Minibinder design against a bacterial cysteine-rich CPCC domain-containing protein

Target sequence: MQQAICPCCRFPTLEKRGNDDICKVCKWQDDGQDDPHADEVWGGPNFDYSLTEARKNFKTYRIMFRESDREN

Starting binder sequence: QEISPLDIFRTLVEILKKNPGQIETIVETLKELFDDIDEVVEELKELYEKVKENDGDEEILRIIEEFMDLLEQ

Backbone model:
Amino acid sequence: MQQAICPCCRFPTLEKRGNDDICKVCKWQDDGQDDPHADEVWGGPNFDYSLTEARKNFKTYRIMFRESDREN
Amino acid sequence: QEISPLDIFRTLVEILKKNPGQIETIVETLKELFDDIDEVVEELKELYEKVKENDGDEEILRIIEEFMDLLEQ
């Protein structure tokens, strides 16, 4: 079984791209968004997040979510 | 959701058990993600001891050792 790279955290956490799998590391749910469209908000399983914002949050918080959206 | 460094490493080791050939990709990503590789290695040592204490799988222990070796290069 070949693992695919999560576009948010860059770890090989997905069964395949674009299959709505939730990354176990950063919690991005992969709807197929990637670099040509990273700044766009697609409004699906990742709600009002763009991939660019999720990547920035992962670098800061080790998860895709804004601080305001985390229950901590 | 709160994610600790140990949770990330535990997840990565589980991935490597299924797909050992991805270790170089994961090491490169860790080096990009974390500024202090010595701290990463210390956390991996902690994971190693926890796995060893619980009669951990010899394969898992070897994966953690290889992880630390590659990070120190």

All structures here were computed, and every effect on binding was judged from those predictions rather than measured.

Round 1. Proline went in place of the binder's Leu33, at the end of helix 2, and isoleucine in place of Phe34 in the following loop. The modelled interface deteriorated, and both mutations were dropped. Leu33 had rested against target Phe11 and Phe58, and Phe34 against target Arg62. The variant could not be placed reliably on the target, so its contacts were unknown. Proline may have disturbed the helix, or the aromatic ring may have been missed.

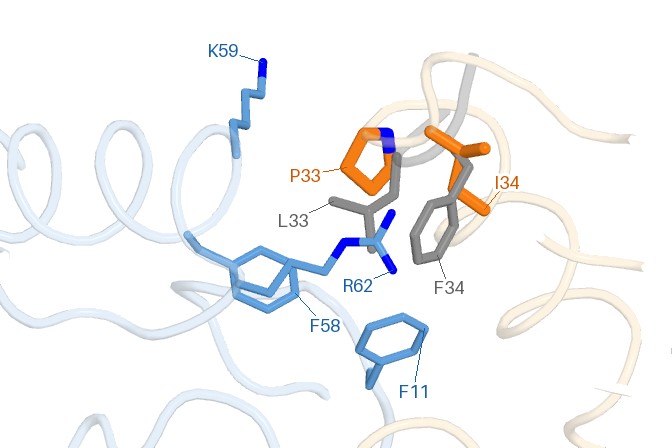
Proline in place of Leu33 and isoleucine in place of Phe34 near target Phe11, Phe58 and Arg62, with old side chains gray, new ones orange and target residues blue. The close-ups each come from a single predicted structure, whose polar contacts are dashed; a bond that most other predictions lack is treated as absent in the text.

Round 2. Valine in place of Leu33 left predicted binding about the same, and the starting design remained the parent sequence. The shorter side chain still reached target Phe11 and Phe58, and binder Glu32 gained a salt bridge to target Arg10. Either aliphatic residue apparently served about equally well against these rings.

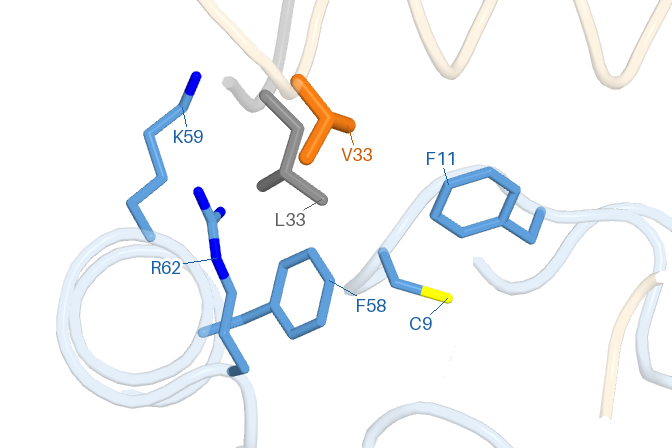
Valine in place of Leu33, with target Phe11, Phe58 and Arg62.

Round 3. Proline in place of Glu2, in the binder's N-terminal loop, made no appreciable predicted difference and was not kept. The glutamate had made no consistent contact, whereas the proline lay against target Tyr61. That contact at the end of the chain seemed to add little.

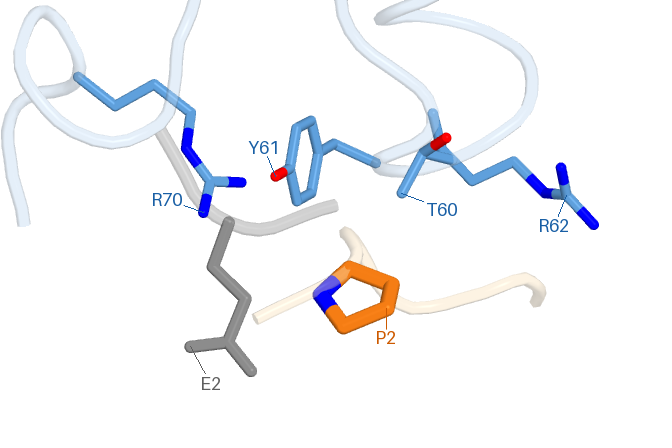
Proline in place of Glu2, with the old binder laid onto the new pose near target Tyr61 and Arg70.

Round 4. With glutamine in place of Leu33, the modelled interface improved, and this variant became the parent sequence. Leucine had offered only nonpolar contact with target Phe11 and Phe58. Glutamine stayed against Phe58 and hydrogen-bonded to the backbone of target Cys9, while its own backbone bonded to target Arg62. Binder Glu32 also gained a backbone hydrogen bond to target Lys59. The site probably suited an amide because it offered exposed backbone beside an aromatic surface.

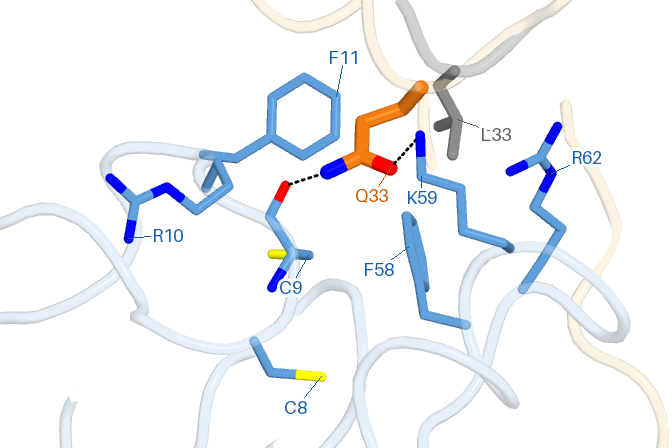
Glutamine in place of Leu33, with target Cys9, Phe11, Phe58, Lys59 and Arg62.

Round 5. Methionine in place of Ile3, in the N-terminal loop, was predicted to be neutral, so the parent sequence stood. Isoleucine had leaned on target Ile63, while the longer, more flexible methionine met target Val25 and Lys27. The exchange of one patch for another appeared to be roughly even.

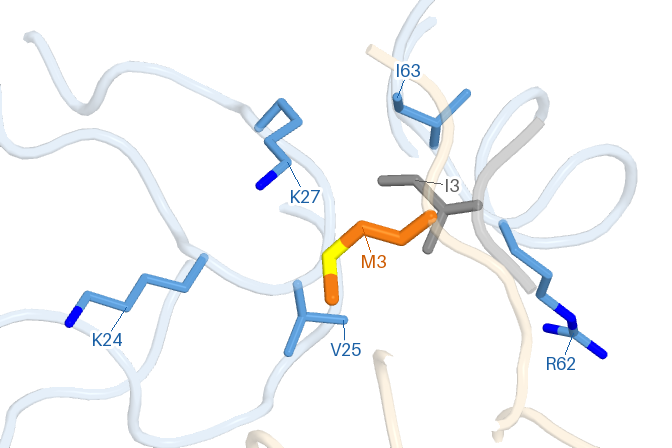
Methionine in place of Ile3, with target Val25, Lys27 and Ile63.

Round 6. Proline in place of Glu2, together with threonine in place of Ile26 in helix 2, gave a predicted gain, and both were carried forward. Position 2 went from grazing target Asn72 to grazing Tyr61 and Arg70. Ile26 had touched target Phe11 and Pro12, and the smaller threonine kept only Phe11. Elsewhere, binder Ile3, Thr11 and Leu12 picked up target Arg62, Lys24 and Val25, respectively, suggesting that the binder had settled differently. Proline had been neutral on an earlier parent sequence, but threonine was never tried alone, so the credit stayed with the pair.

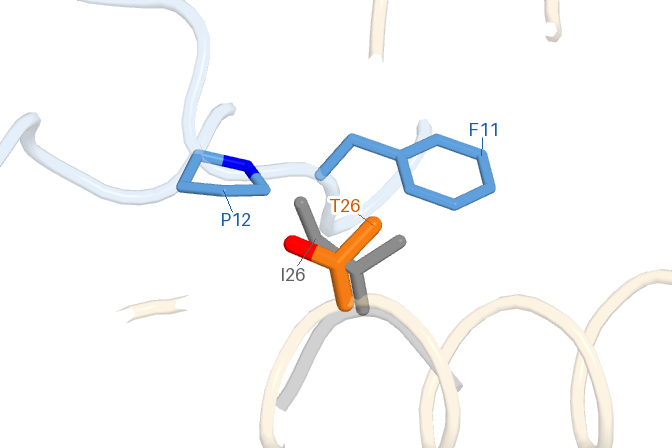
Threonine in place of Ile26, with target Phe11 and Pro12.

Round 7. Histidine in place of Asn19, in the loop after helix 1, was expected to enhance affinity and joined the parent sequence. Asparagine had hydrogen-bonded to the backbone of target Met1. Histidine kept that bond and also lay against target Gln3 and hydrogen-bonded to it. A ring offering both polar atoms and a flat face plausibly suited the target's N-terminus, outweighing the lost contact between binder Ile3 and target Arg62.

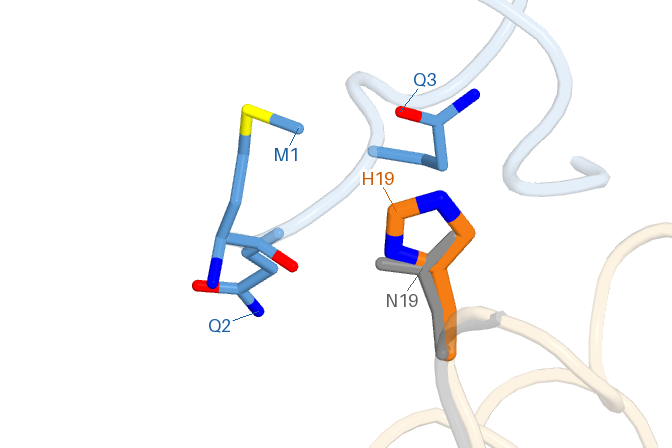
Histidine in place of Asn19, with target Met1, Gln2 and Gln3.

Round 8. Phenylalanine in place of Leu12 in helix 1, with valine in place of Leu30 in helix 2, caused a large predicted loss. Neither was kept. Position 12 still touched target Phe11 and Val25, and position 30 still touched Phe11, so the contacts did not explain the result. A bulkier ring and a shorter, branched side chain may have fitted poorly around Phe11 or between the binder's helices, but their effects were not separated.

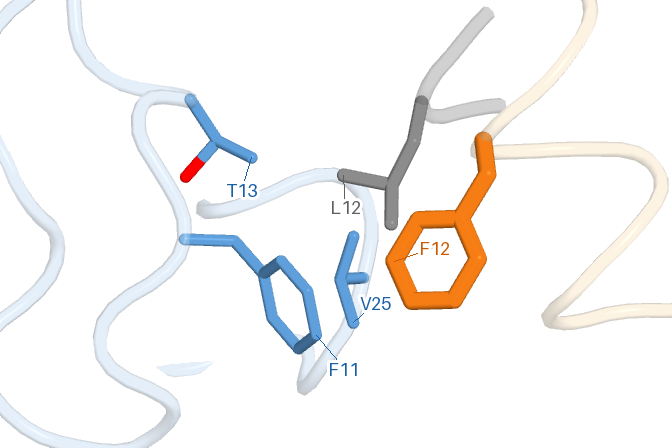
Phenylalanine in place of Leu12, with target Phe11, Thr13 and Val25.

Round 9. The modelled interface was essentially unchanged by glutamine in place of Thr25 in helix 2, and the mutation was set aside. Threonine had only brushed target Ile5, and glutamine only brushed Ile5 and Pro12. This position seemed too peripheral for the extra length to matter.

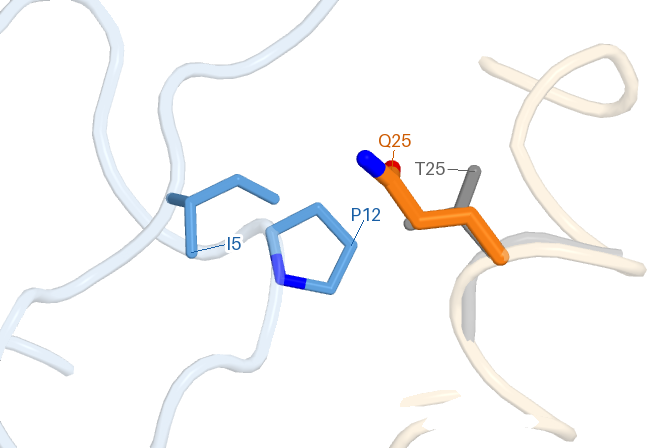
Glutamine in place of Thr25, with target Ile5 and Pro12.

Round 10. Serine in place of Gln1 and methionine in place of Ile3, both in the N-terminal loop, improved the modelled interface and entered the parent sequence. Position 1 traded a glancing contact with target Arg70 for one with Ile63, and position 3 moved from Ile63 to target Val25. Binder Pro2 now rested on Ile63 and Arg70, and Thr26 reached target Pro12, although Ile8 lost target Phe58. Methionine alone had been neutral on an earlier parent sequence, so the benefit may have come from the loop rearranging as a whole.

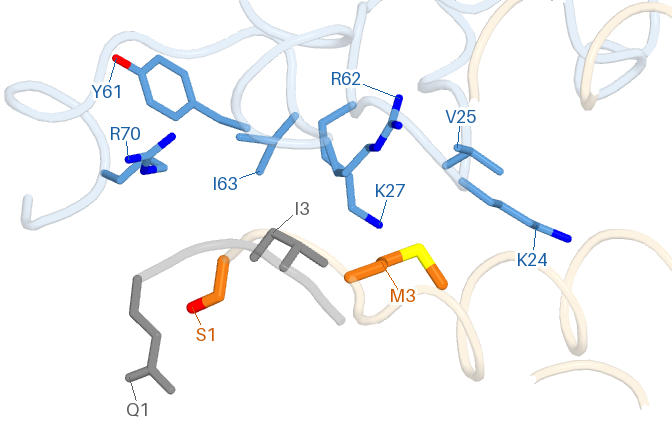
Methionine in place of Ile3 and serine in place of Gln1, with target Val25, Ile63 and Arg70.

Round 11. Leucine in place of Gln22, in the loop before helix 2, was expected to reduce affinity and was discarded. Glutamine had lain along target Gln2 and Gln3 and hydrogen-bonded to the Gln3 backbone. Leucine touched Gln3 and Pro12, but its side chain could not form that bond, and binder Thr26 lost its contact with Pro12. The added nonpolar contact probably failed to make up for these losses.

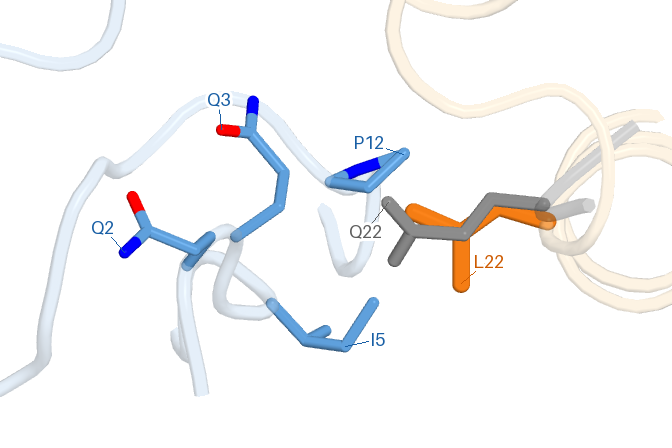
Leucine in place of Gln22, with target Gln2, Gln3 and Pro12.

Round 12. Threonine went in place of Gln22 and glutamate in place of Gln33. The modelled interface deteriorated sharply, and the parent sequence was retained. Threonine touched target Gln2, Gln3 and Pro12 but lacked the bond to the Gln3 backbone. Glutamate formed salt bridges with target Lys59 and Arg62, yet gave up the bond to the Cys9 backbone and the contact with Phe11. Binder His19 also lost its bond to target Met1, while binder Gly21 gained a backbone bond to Gln2 and Thr25 met Pro12. The lost bonds to target backbone may have mattered more than the new charge pairs, though neither mutation could be blamed alone.

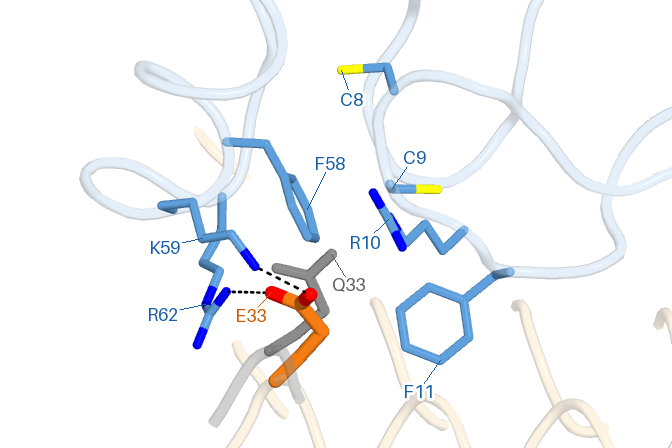
Glutamate in place of Gln33, with target Cys9, Phe11, Lys59 and Arg62.

Round 13. A predicted loss followed from leucine in place of Ile15 in helix 1, so isoleucine stayed. Both side chains touched target Thr13, and the differences lay elsewhere. Binder Gln22 gained target Pro12, but Thr26 lost it, and Gln33 lost target Phe11. Moving the side chain's branch point may have shifted how helix 2 sat on the target.

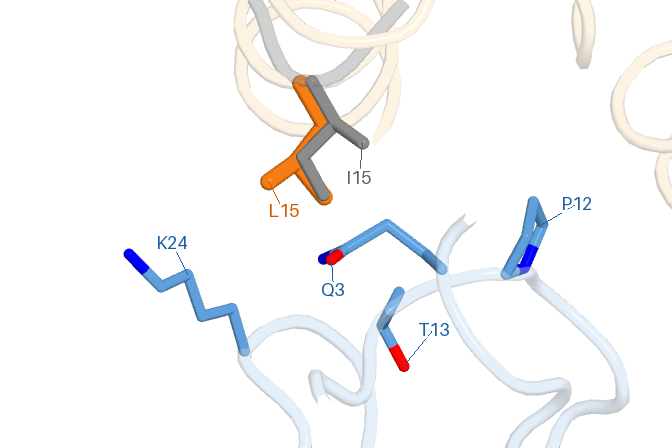
Leucine in place of Ile15, with target Pro12, Thr13 and Lys24.

Round 14. Glutamine in place of Thr25 and arginine in place of Lys31, both in helix 2, produced no clear predicted change and were not adopted. Threonine had lacked a regular partner, whereas glutamine reached target Ile5. Position 31 stayed clear of the target with either residue. Binder His19 lost its hydrogen bond to target Gln3, which may have offset the new contact.

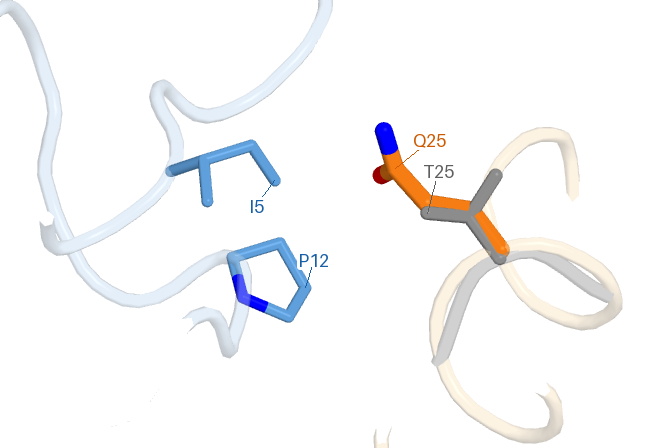
Glutamine in place of Thr25, with target Ile5 and Pro12.

Round 15. Predicted binding held steady with proline in place of Asp38 in helix 3, and the parent sequence was left as it was. Neither residue engaged the target, which probably explained why losing the charge and stiffening the backbone had so little effect.

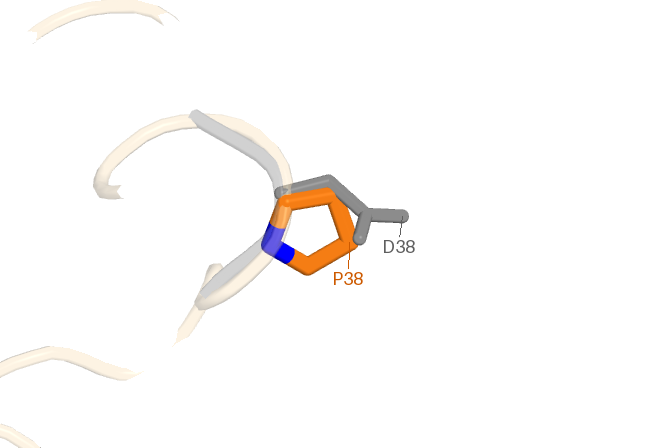
Proline in place of Asp38, with no target residue close enough to be drawn.

Round 16. Lysine in place of Tyr48 in helix 3 and aspartate in place of Glu65 in helix 4 left the modelled interface much the same, and neither was carried forward. Both positions lay away from the target before and after, consistent with these helices serving mainly as scaffold.

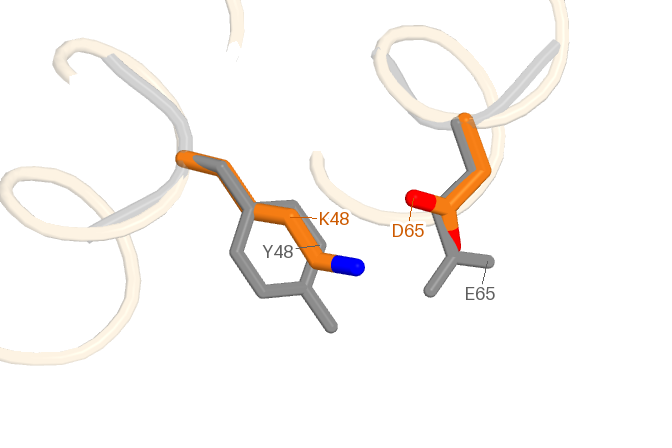
Lysine in place of Tyr48 and aspartate in place of Glu65, with no target residue close enough to be drawn.

The best design was the parent sequence from round 10, which differed from the start by carrying Ser1, Pro2, Met3, His19, Thr26 and Gln33. Its interface was predicted with confidence and was a large computed improvement over the starting one.

Final binder sequence: SPMSPLDIFRTLVEILKKHPGQIETTVETLKEQFDDIDEVVEELKELYEKVKENDGDEEILRIIEEFMDLLEQ

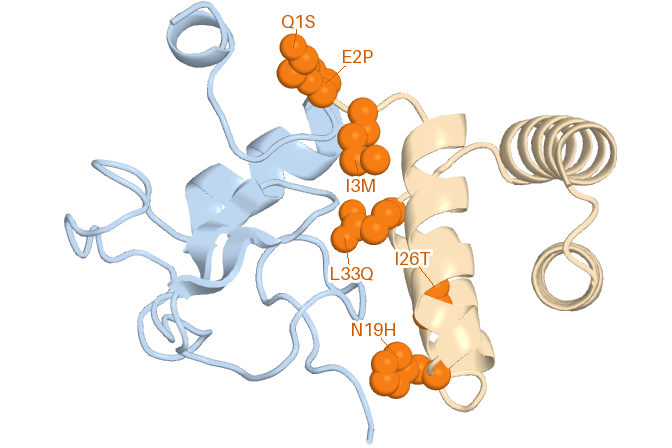
The whole final complex, with the target pale blue, the binder pale orange and the side chains that differ from the start as orange spheres.

The predictions favored a closely fitted, largely nonpolar surface around target Phe11, supplied by binder Leu12, Thr26, Thr29 and Leu30, with Ile15 against target Thr13. Beside it, binder Met3 and Ile8 covered target Val25, Ile8 and Phe34 lay against target Arg62, and Pro2 met target Ile63 and Arg70.

Around that surface, the models favored uncharged polar side chains that could reach the target's backbone: binder His19 to Met1, Gln22 to Gln3, Thr29 to Arg10 and Gln33 to Cys9. Binder Glu32 added a salt bridge to target Arg10, although neither it nor Thr29 was varied. Mutations at binder positions 25, 31, 38, 48 and 65 made little predicted difference.

The predictions argued against leucine at binder position 15 or 22. They also disfavored three pairs whose members were not tested separately: Pro33 with Ile34, Phe12 with Val30, and Thr22 with Glu33. Overall, they favored preserving the fit around target Phe11 and the hydrogen bonds to target backbone over adding bulk or charge.